Redesigning a nanobody against an NgoFVII B3-like domain

The target is a bacterial protein containing the C-terminal B3-like DNA-binding domain of the type II restriction endonuclease NgoFVII.

Target sequence: MAQSGDVYNIEIKEVHMNWGTKRQTQNRESVAGEGYIPIPAQKAKLFDIFNSNALKSTNPKTSEKLGVNLFDCYDQNGFVGKVKATGTSQAGDVYAKQFSGSGNLKLIGTWFQKNNISAGDWIEVSWINATQIFIKKI

Starting nanobody, numbered sequentially along the chain: QLQLVESGGGLVQAGGSMRLSCAASGFINIVDIGWHRQAPGKQRELVAKIQLPSTYYDDSVKGRFTISRDNTKNTVYLQMNSLKVEDTAVYYCAALVVVDKRLKNYWGQGTQVTVSS

Predicted starting complex, target first:
């Protein structure tokens, strides 16, 4: 379980900022607002950041989630929103791969815009406690 | 009401050392905690802070001051070495804390540090 003082740094790349726009060669303009913050695989394992679909057992009637995957997200200006640790839907994928807005796919992309995040910039994600994270441009 | 409590200030000769303490008993969900200072006639300035595991130091104190945190005592320390007359100020403990999904600043009452030549 993640705890106060757990931290990782990550480089934001173009794909993280335009998750919903795809990379197609068709003449399609980028749609701002959709995005995510990646979670390094080693950090997801080290901090027990589970995919939101990860369950303690395969029994759907009694299965509990493996751990915390919803977080209140803060930055220097206050509450940013609720984020969800997600991964792939494939079986056996217990660790999360990214943070995205819980019920709001534009939350993180909007945050990138408001904070002038460009590809190549770095983000620090730190835990205030088990259910609260702080994000900042570094 | 929760309160930050500083101690350890006083008079010290230039070149000397002093350790400030800030008791943050009862505070939870601290985003960062540290020290600011205000010299006579000047604006309050950040001296050092901890946002675990990172620390920050103002350039004027790097190499002379060390901030540390003892989580078992919920106490933050500022070890001040090689003190200069310019370090004379009231030193304030300050914490940025999450309360009810808002960031709130808490300040101590301050402790006077006077560095004599």
């Amino acid at each position: 379980m993640a705890q106060s003082g757990d931290v990782y740094n990550i480089e934001i790349k173009e794909v993280h900022m335009n998750w919903g726009t795809k990379r197609q060669t068709q003449n399609r303009e980028s749609v701002a607002g959709e995005g995510y913050i990646p979670i390094p695989a080693q950090k997801a394992k080290l901090f027990d950041i589970f995919n939101s679909n990860a369950l303690k057992s395969t029994n759907p009637k009694t299965s509990e989630k493996l751990g915390v995957n919803l977080f209140d997200c803060y930055d220097q200006n206050g509450f940013v929103g609720k984020v969800k640790a997600t991964g792939t839907s494939q079986a056996g994928d217990v660790y999360a791969k990214q943070f995205s807005g819980s019920g709001n796919l534009k939350l993180i992309g909007t945050w990138f815009q408001k904070n002038n995040i460009s590809a190549g910039d770095w983000i620090e994600v730190s835990w205030i406690n088990a259910t609260q994270i702080f994000i900042k441009k570094i | 009401q929760l309160q930050l409590v500083e101690s350890g200030g006083g008079l010290v000769q230039a070149g000397g050392s002093m350790r400030l303490s800030c008791a943050a008993s009862g505070f939870i969900n601290i985003v960062d905690i540290g020290w600011h200072r205000q010299a006579p006639g000047k604006q309050r300035e950040l001296v050092a802070k901890i946002q675990l595991p990172s620390t920050y130091y103002d350039d004027s104190v790097k190499g002379r001051f060390t901030i540390s945190r003892d989580n078992t005592k919920n106490t933050v320390y500022l070890q001040m070495n090689s003190l200069k007359v310019e370090d004379t100020a009231v030193y304030y403990c300050a914490a940025l804390v999450v309360v009810d999904k808002r960031l709130k600043n808490y300040w101590g009452q301050g402790t006077q540090v006077t560095v004599s030549s």

Nothing here is measured at the bench: all structures and effects on binding are computed predictions.

1. Q51E with R102S: probably a large impairment of binding. In the starting nanobody, Gln51 of CDR2 rests against the target's Phe134, while Arg102 of CDR3 only grazes the target's Tyr74. The variant cannot be placed reliably on the target. A charged glutamate may suit the aromatic ring less than a neutral amide does, but either substitution could be responsible.

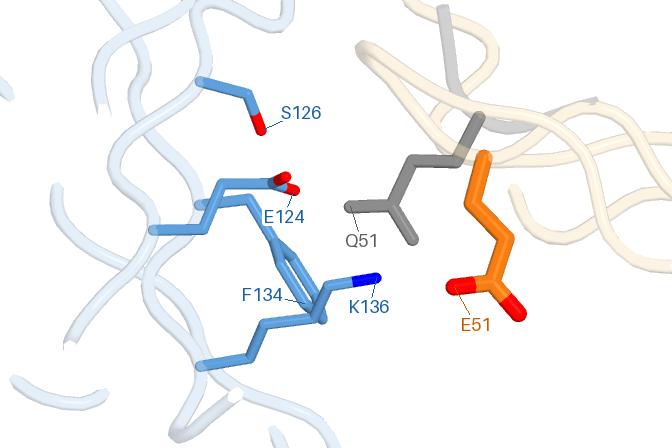
Q51E overlaid on the earlier pose near Phe134 and Lys136, with the old side chain gray, the new one orange and target residues blue. Only one of the repeated predictions is pictured each time, with dashes for its possible hydrogen bonds; some don't hold up in repeat predictions, and the text doesn't count them.

2. Relative to the running best, N29F and P53A make the nanobody a poorer predicted binder. Asn29 in CDR1 hydrogen-bonds to the target's Asn129, and Pro53 in CDR2 leans on the target's Val7. A phenylalanine side chain cannot form that bond, which may explain the loss, although the new contacts are uncertain.

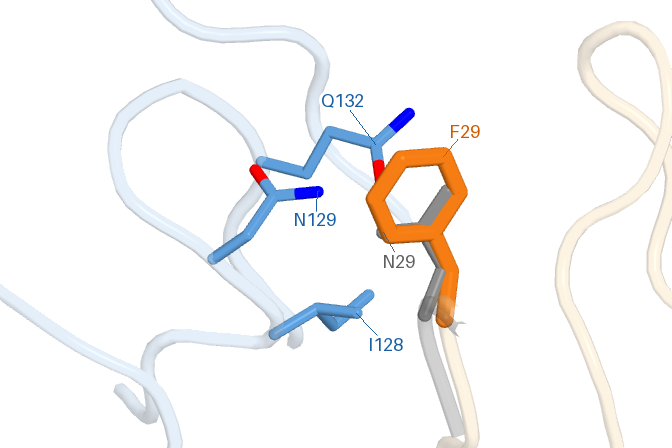
N29F beside the target's Ile128, Asn129 and Gln132.

3. Given K101W and L103F, the model would expect greatly diminished binding. In CDR3, Lys101 lies against the target's Phe79, and Leu103 against its Gln76 and Gly78. No dependable arrangement emerges for the variant. Adding both aromatic rings at once may put more bulk in this loop than the surface can accommodate.

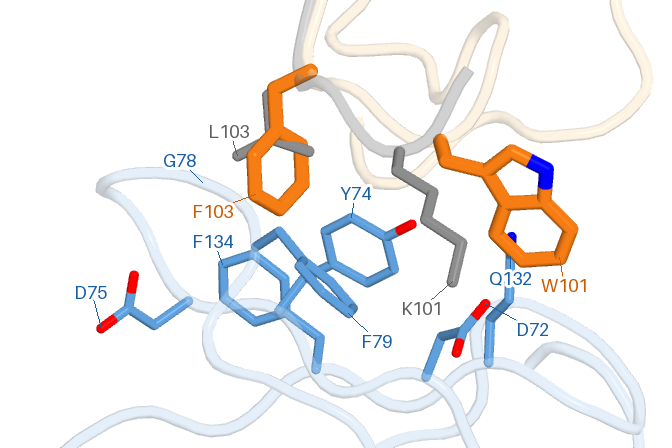
K101W and L103F overlaid on the earlier pose, near the target's Tyr74, Gly78 and Phe79.

4. The binder with P53G and K101R is predicted to be a much stronger hit than the running best. Like the lysine before it, Arg101 touches the target's Phe79 and sits near its positive Lys82, but it adds a salt bridge to the target's Asp72. Gly53 gives up the proline's contact with the target's Val7. Nearby, the binder's Gln51 gains a hydrogen bond to the target's Lys136, and the binder's Leu52 settles against the target's Ser126 and Phe134, perhaps because glycine lets CDR2 relax. Either substitution could supply the gain, and both are carried forward.

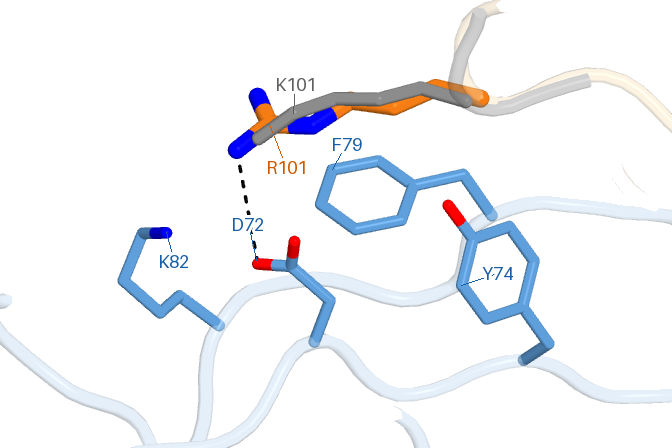
K101R among the target's Asp72, Phe79 and Lys82.

5. With Q51G and R101F in place, modelled binding is far weaker than for the running best. Glycine has no side chain to reach the target's Lys136, and phenylalanine cannot form a salt bridge with its Asp72. The variant has no trustworthy position on the target, plausibly because CDR2 and CDR3 each lose a polar anchor.

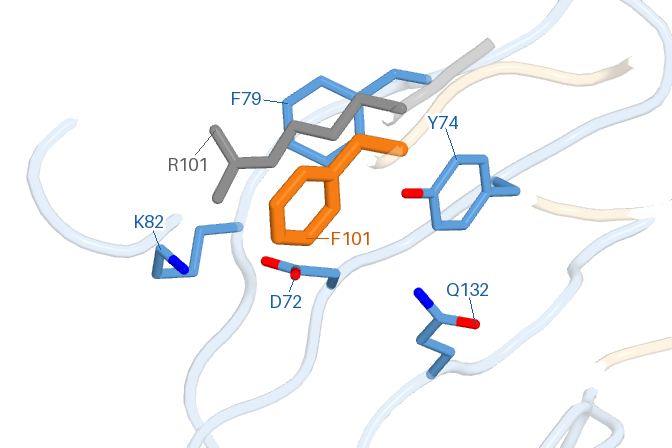
R101F overlaid on the earlier pose, near the target's Asp72, Phe79 and Lys82.

6. The variant assessed next has V98Y and R101L, and its predicted binding is much weaker than that of the running best. The binder's Val98 sits against the target's Tyr74, where a far larger tyrosine may not fit. Leucine, meanwhile, lacks the charge that pairs Arg101 with the target's Asp72. Both explanations are inferences, since the new interface is unresolved.

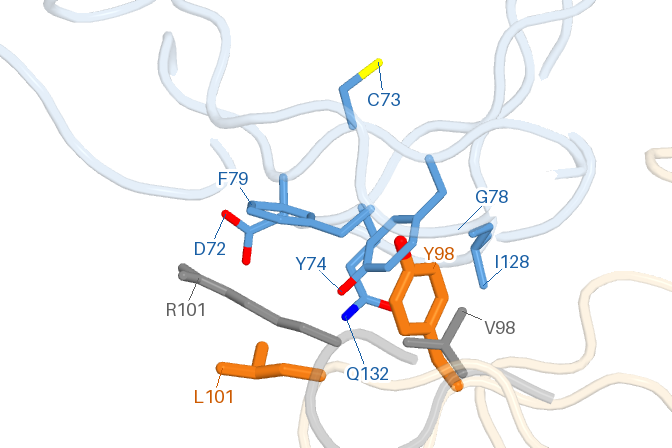
V98Y and R101L overlaid on the earlier pose, near the target's Asp72, Tyr74 and Phe79.

7. T55I with R101Y: a probable improvement in binding. Tyr101 gives up the salt bridge but lies against the target's Asp72 and Phe79. It also hydrogen-bonds to the target's Lys82, turning a likely repulsion between positive charges into a favorable contact. The binder's position 55 makes no lasting contact as threonine or isoleucine, so the tyrosine is the likelier cause, though it is not tested alone. Both substitutions join the running best.

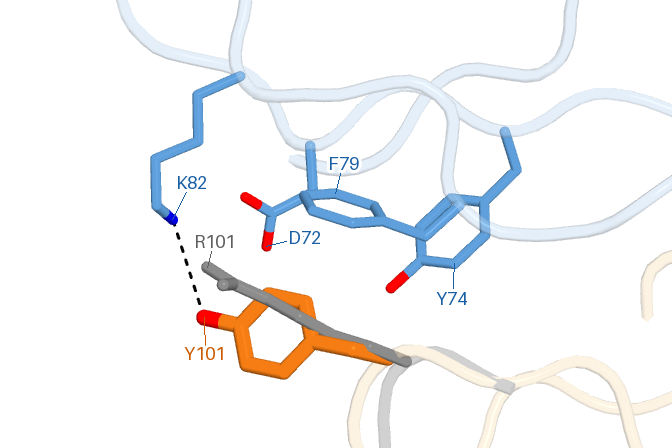
R101Y among the target's Asp72, Phe79 and Lys82.

8. Compared with the running best, L52Y and L103G are predicted to make a far poorer binder. The binder's Leu52 now nestles against the target's Ser126, Trp127, Ile128 and Phe134, a mostly hydrophobic patch that tyrosine may overfill. Glycine at 103 removes the side chain that covers the target's Gln76 and Gly78. The model finds no convincing fit for the pair.

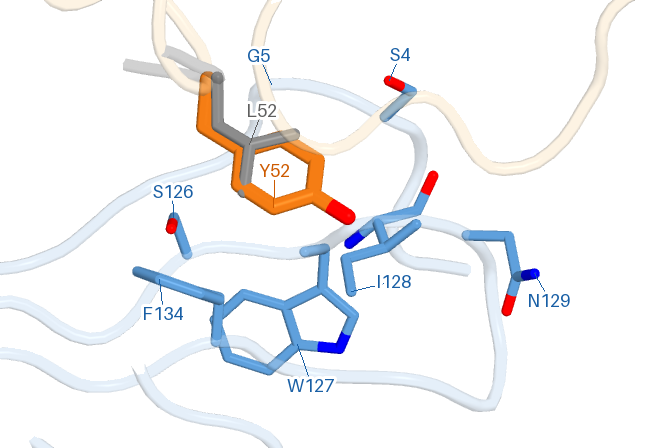
L52Y overlaid on the earlier pose, near the target's Ser126, Trp127, Ile128 and Phe134.

9. Given I30N and L52I, the model expects sharply reduced binding. The binder's Ile30 only brushes the target's Ile128, though a polar asparagine might unsettle CDR1 itself. Isoleucine at 52 is as large as leucine but branches closer to the backbone, so shape may matter on that hydrophobic patch. Without a reliable structure, the contacts cannot settle the cause.

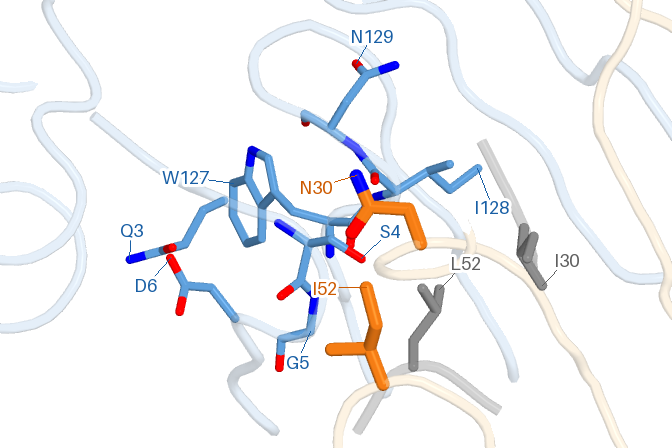
I30N and L52I overlaid on the earlier pose, near the target's Gly5, Trp127 and Ile128.

10. The binder with V31H and L52H comes out as a much weaker predicted hit than the running best. Its Val31 and Leu52 both press on the target's Ile128 and Phe134 before the change, and afterward its placement is unclear. Polar histidine rings are probably poor substitutes for aliphatic side chains on this greasy surface.

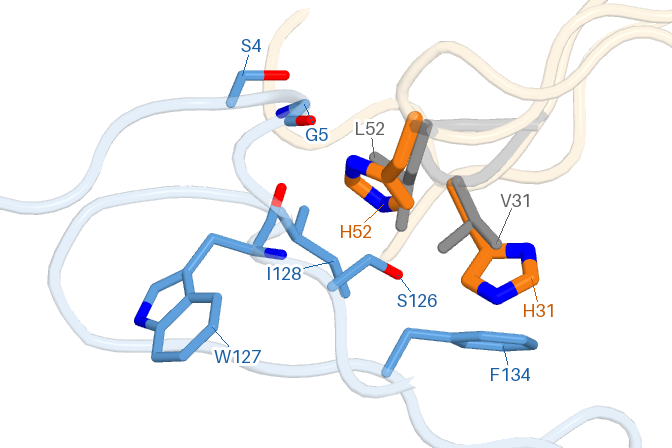
V31H and L52H overlaid on the earlier pose, near the target's Ile128 and Phe134.

11. With S54K and L103H in place, computed binding falls far below that of the running best. The binder's Ser54 lies at the fringe of the target's Glu124 and Lys136, so a lysine could meet attraction or repulsion. Histidine may fit the target's Gln76 and Gly78 less snugly than Leu103 does. The variant's own contacts are too uncertain to read.

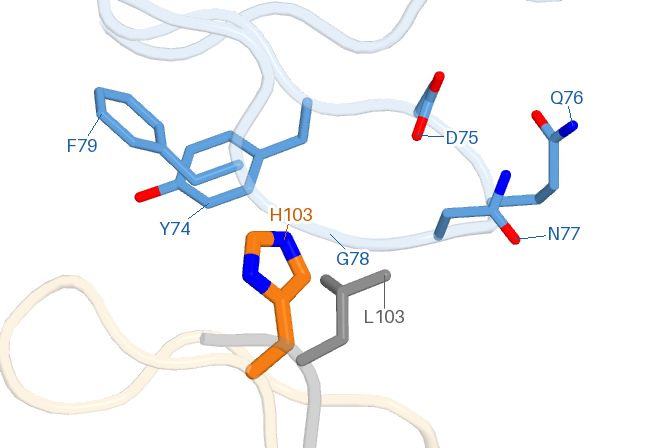
L103H overlaid on the earlier pose, near the target's Gln76, Asn77 and Gly78.

12. Here the variant carries N29Y and Y101M, and its expected binding is far weaker than that of the running best. The binder loses the small amide that bonds to the target's Asn129 and the tyrosine that bonds to its Lys82. No clear binding mode remains, which suggests that one or both of those hydrogen bonds matter.

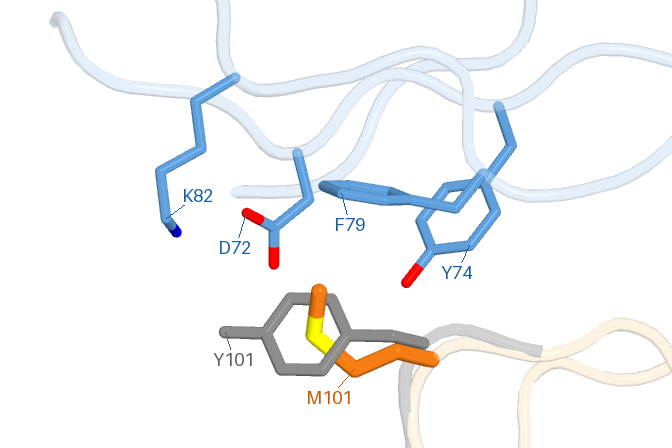
Y101M among the target's Asp72, Phe79 and Lys82.

13. Q51Y with Y101W: probably a severe impairment of binding. The binder's Gln51 touches the target's Phe134 and bonds to its Lys136, a geometry that a rigid tyrosine may not reproduce. Tryptophan keeps position 101 aromatic but has no hydroxyl to offer the target's Lys82. The model cannot seat this variant with any certainty.

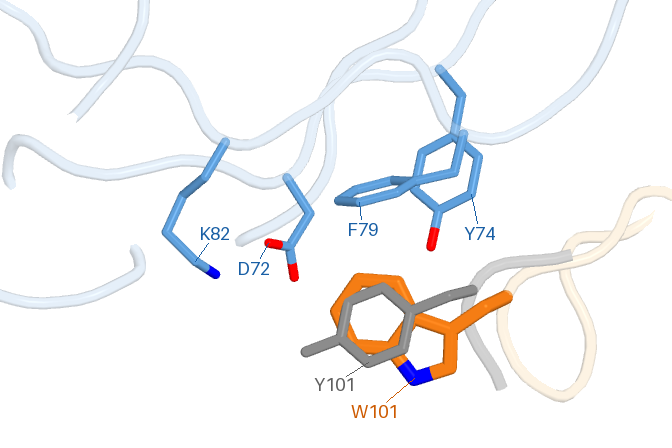
Y101W among the target's Asp72, Phe79 and Lys82.

14. Relative to the running best, Q51E and Y101R give a poorer predicted binder. Glu51 forms a salt bridge with the target's Lys136, and Arg101 restores the one with its Asp72. However, position 51 no longer rests on the target's Phe134, and the hydrogen bond to the target's Lys82 gives way to neighboring positive charges. The salt bridges apparently do not repay those costs.

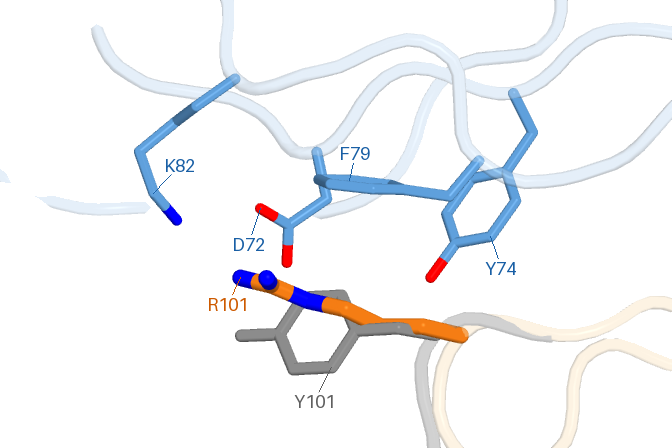
Y101R among the target's Asp72, Phe79 and Lys82.

15. Given I30Y and G53Q, the model would expect binding to drop steeply. The binder's Ile30 and Gly53 make only glancing contact with the target's Ile128 and Gly5, respectively, so lost contacts explain little. The larger side chains may crowd the interface or distort their loops, but there is no dependable structure to confirm it.

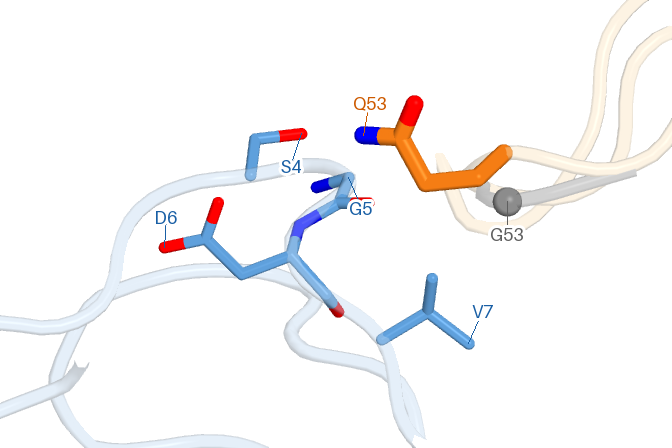
G53Q overlaid on the earlier pose, near the target's Gly5 and Val7.

16. The binder with I30L and G53S is predicted to be a hit comparable to the running best. Leu30 skims the target's Ile128 just as isoleucine does. Ser53 picks up contact with the target's Val7, while the binder's Leu52 loses touch with the target's Trp127. These effects may cancel, and neither substitution is kept.

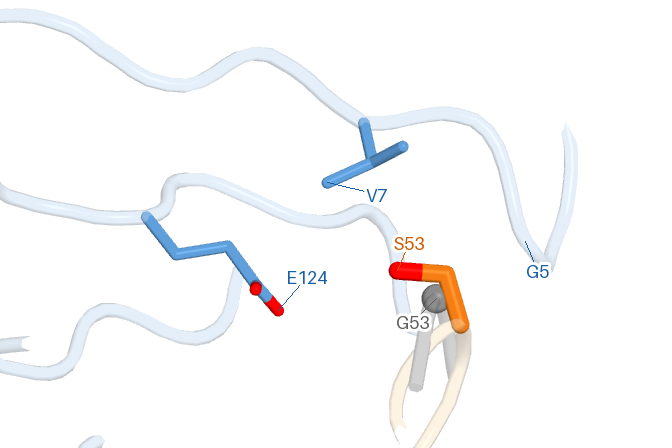
G53S beside the target's Gly5, Val7 and Glu124.

The best design overall comes from step 7 and carries P53G, T55I and K101Y relative to the start. It is predicted to bind far better than the starting nanobody, with moderate confidence in the modelled interface.

Final sequence: QLQLVESGGGLVQAGGSMRLSCAASGFINIVDIGWHRQAPGKQRELVAKIQLGSIYYDDSVKGRFTISRDNTKNTVYLQMNSLKVEDTAVYYCAALVVVDYRLKNYWGQGTQVTVSS

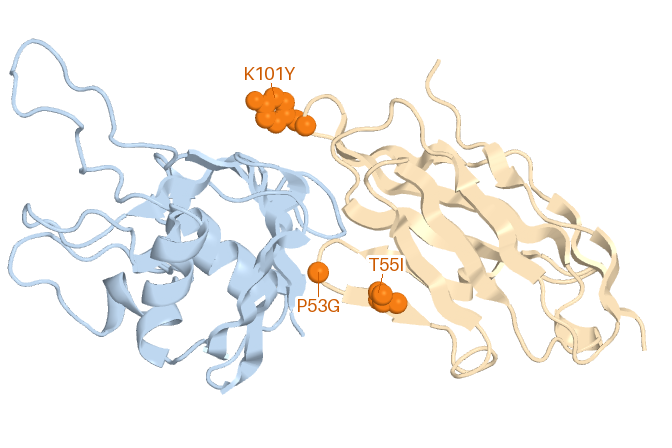
The final complex, with the target pale blue, the binder pale orange and side chains that differ from the start as orange spheres.

On this target, the predictions favor aliphatic side chains flanked by neutral hydrogen-bonding groups. The binder's Val31 and Leu52 cover the target's Ile128 and Phe134, while its Val98 meets the target's Tyr74 and its Leu103 the target's Gln76 and Gly78. Amides at binder positions 29 and 51 suit the target's Asn129 and Lys136. At binder position 101 the favored residue is tyrosine, which engages the target's Phe79 and Lys82 together, and at 53 it is a small one, glycine or perhaps serine.

The predictions argue against putting bulky rings at the aliphatic positions, stripping the hydrogen bonds, or trading them for salt bridges at the cost of packing or a nearby like charge. Because every step changes a pair of residues, these preferences are inferences about each position.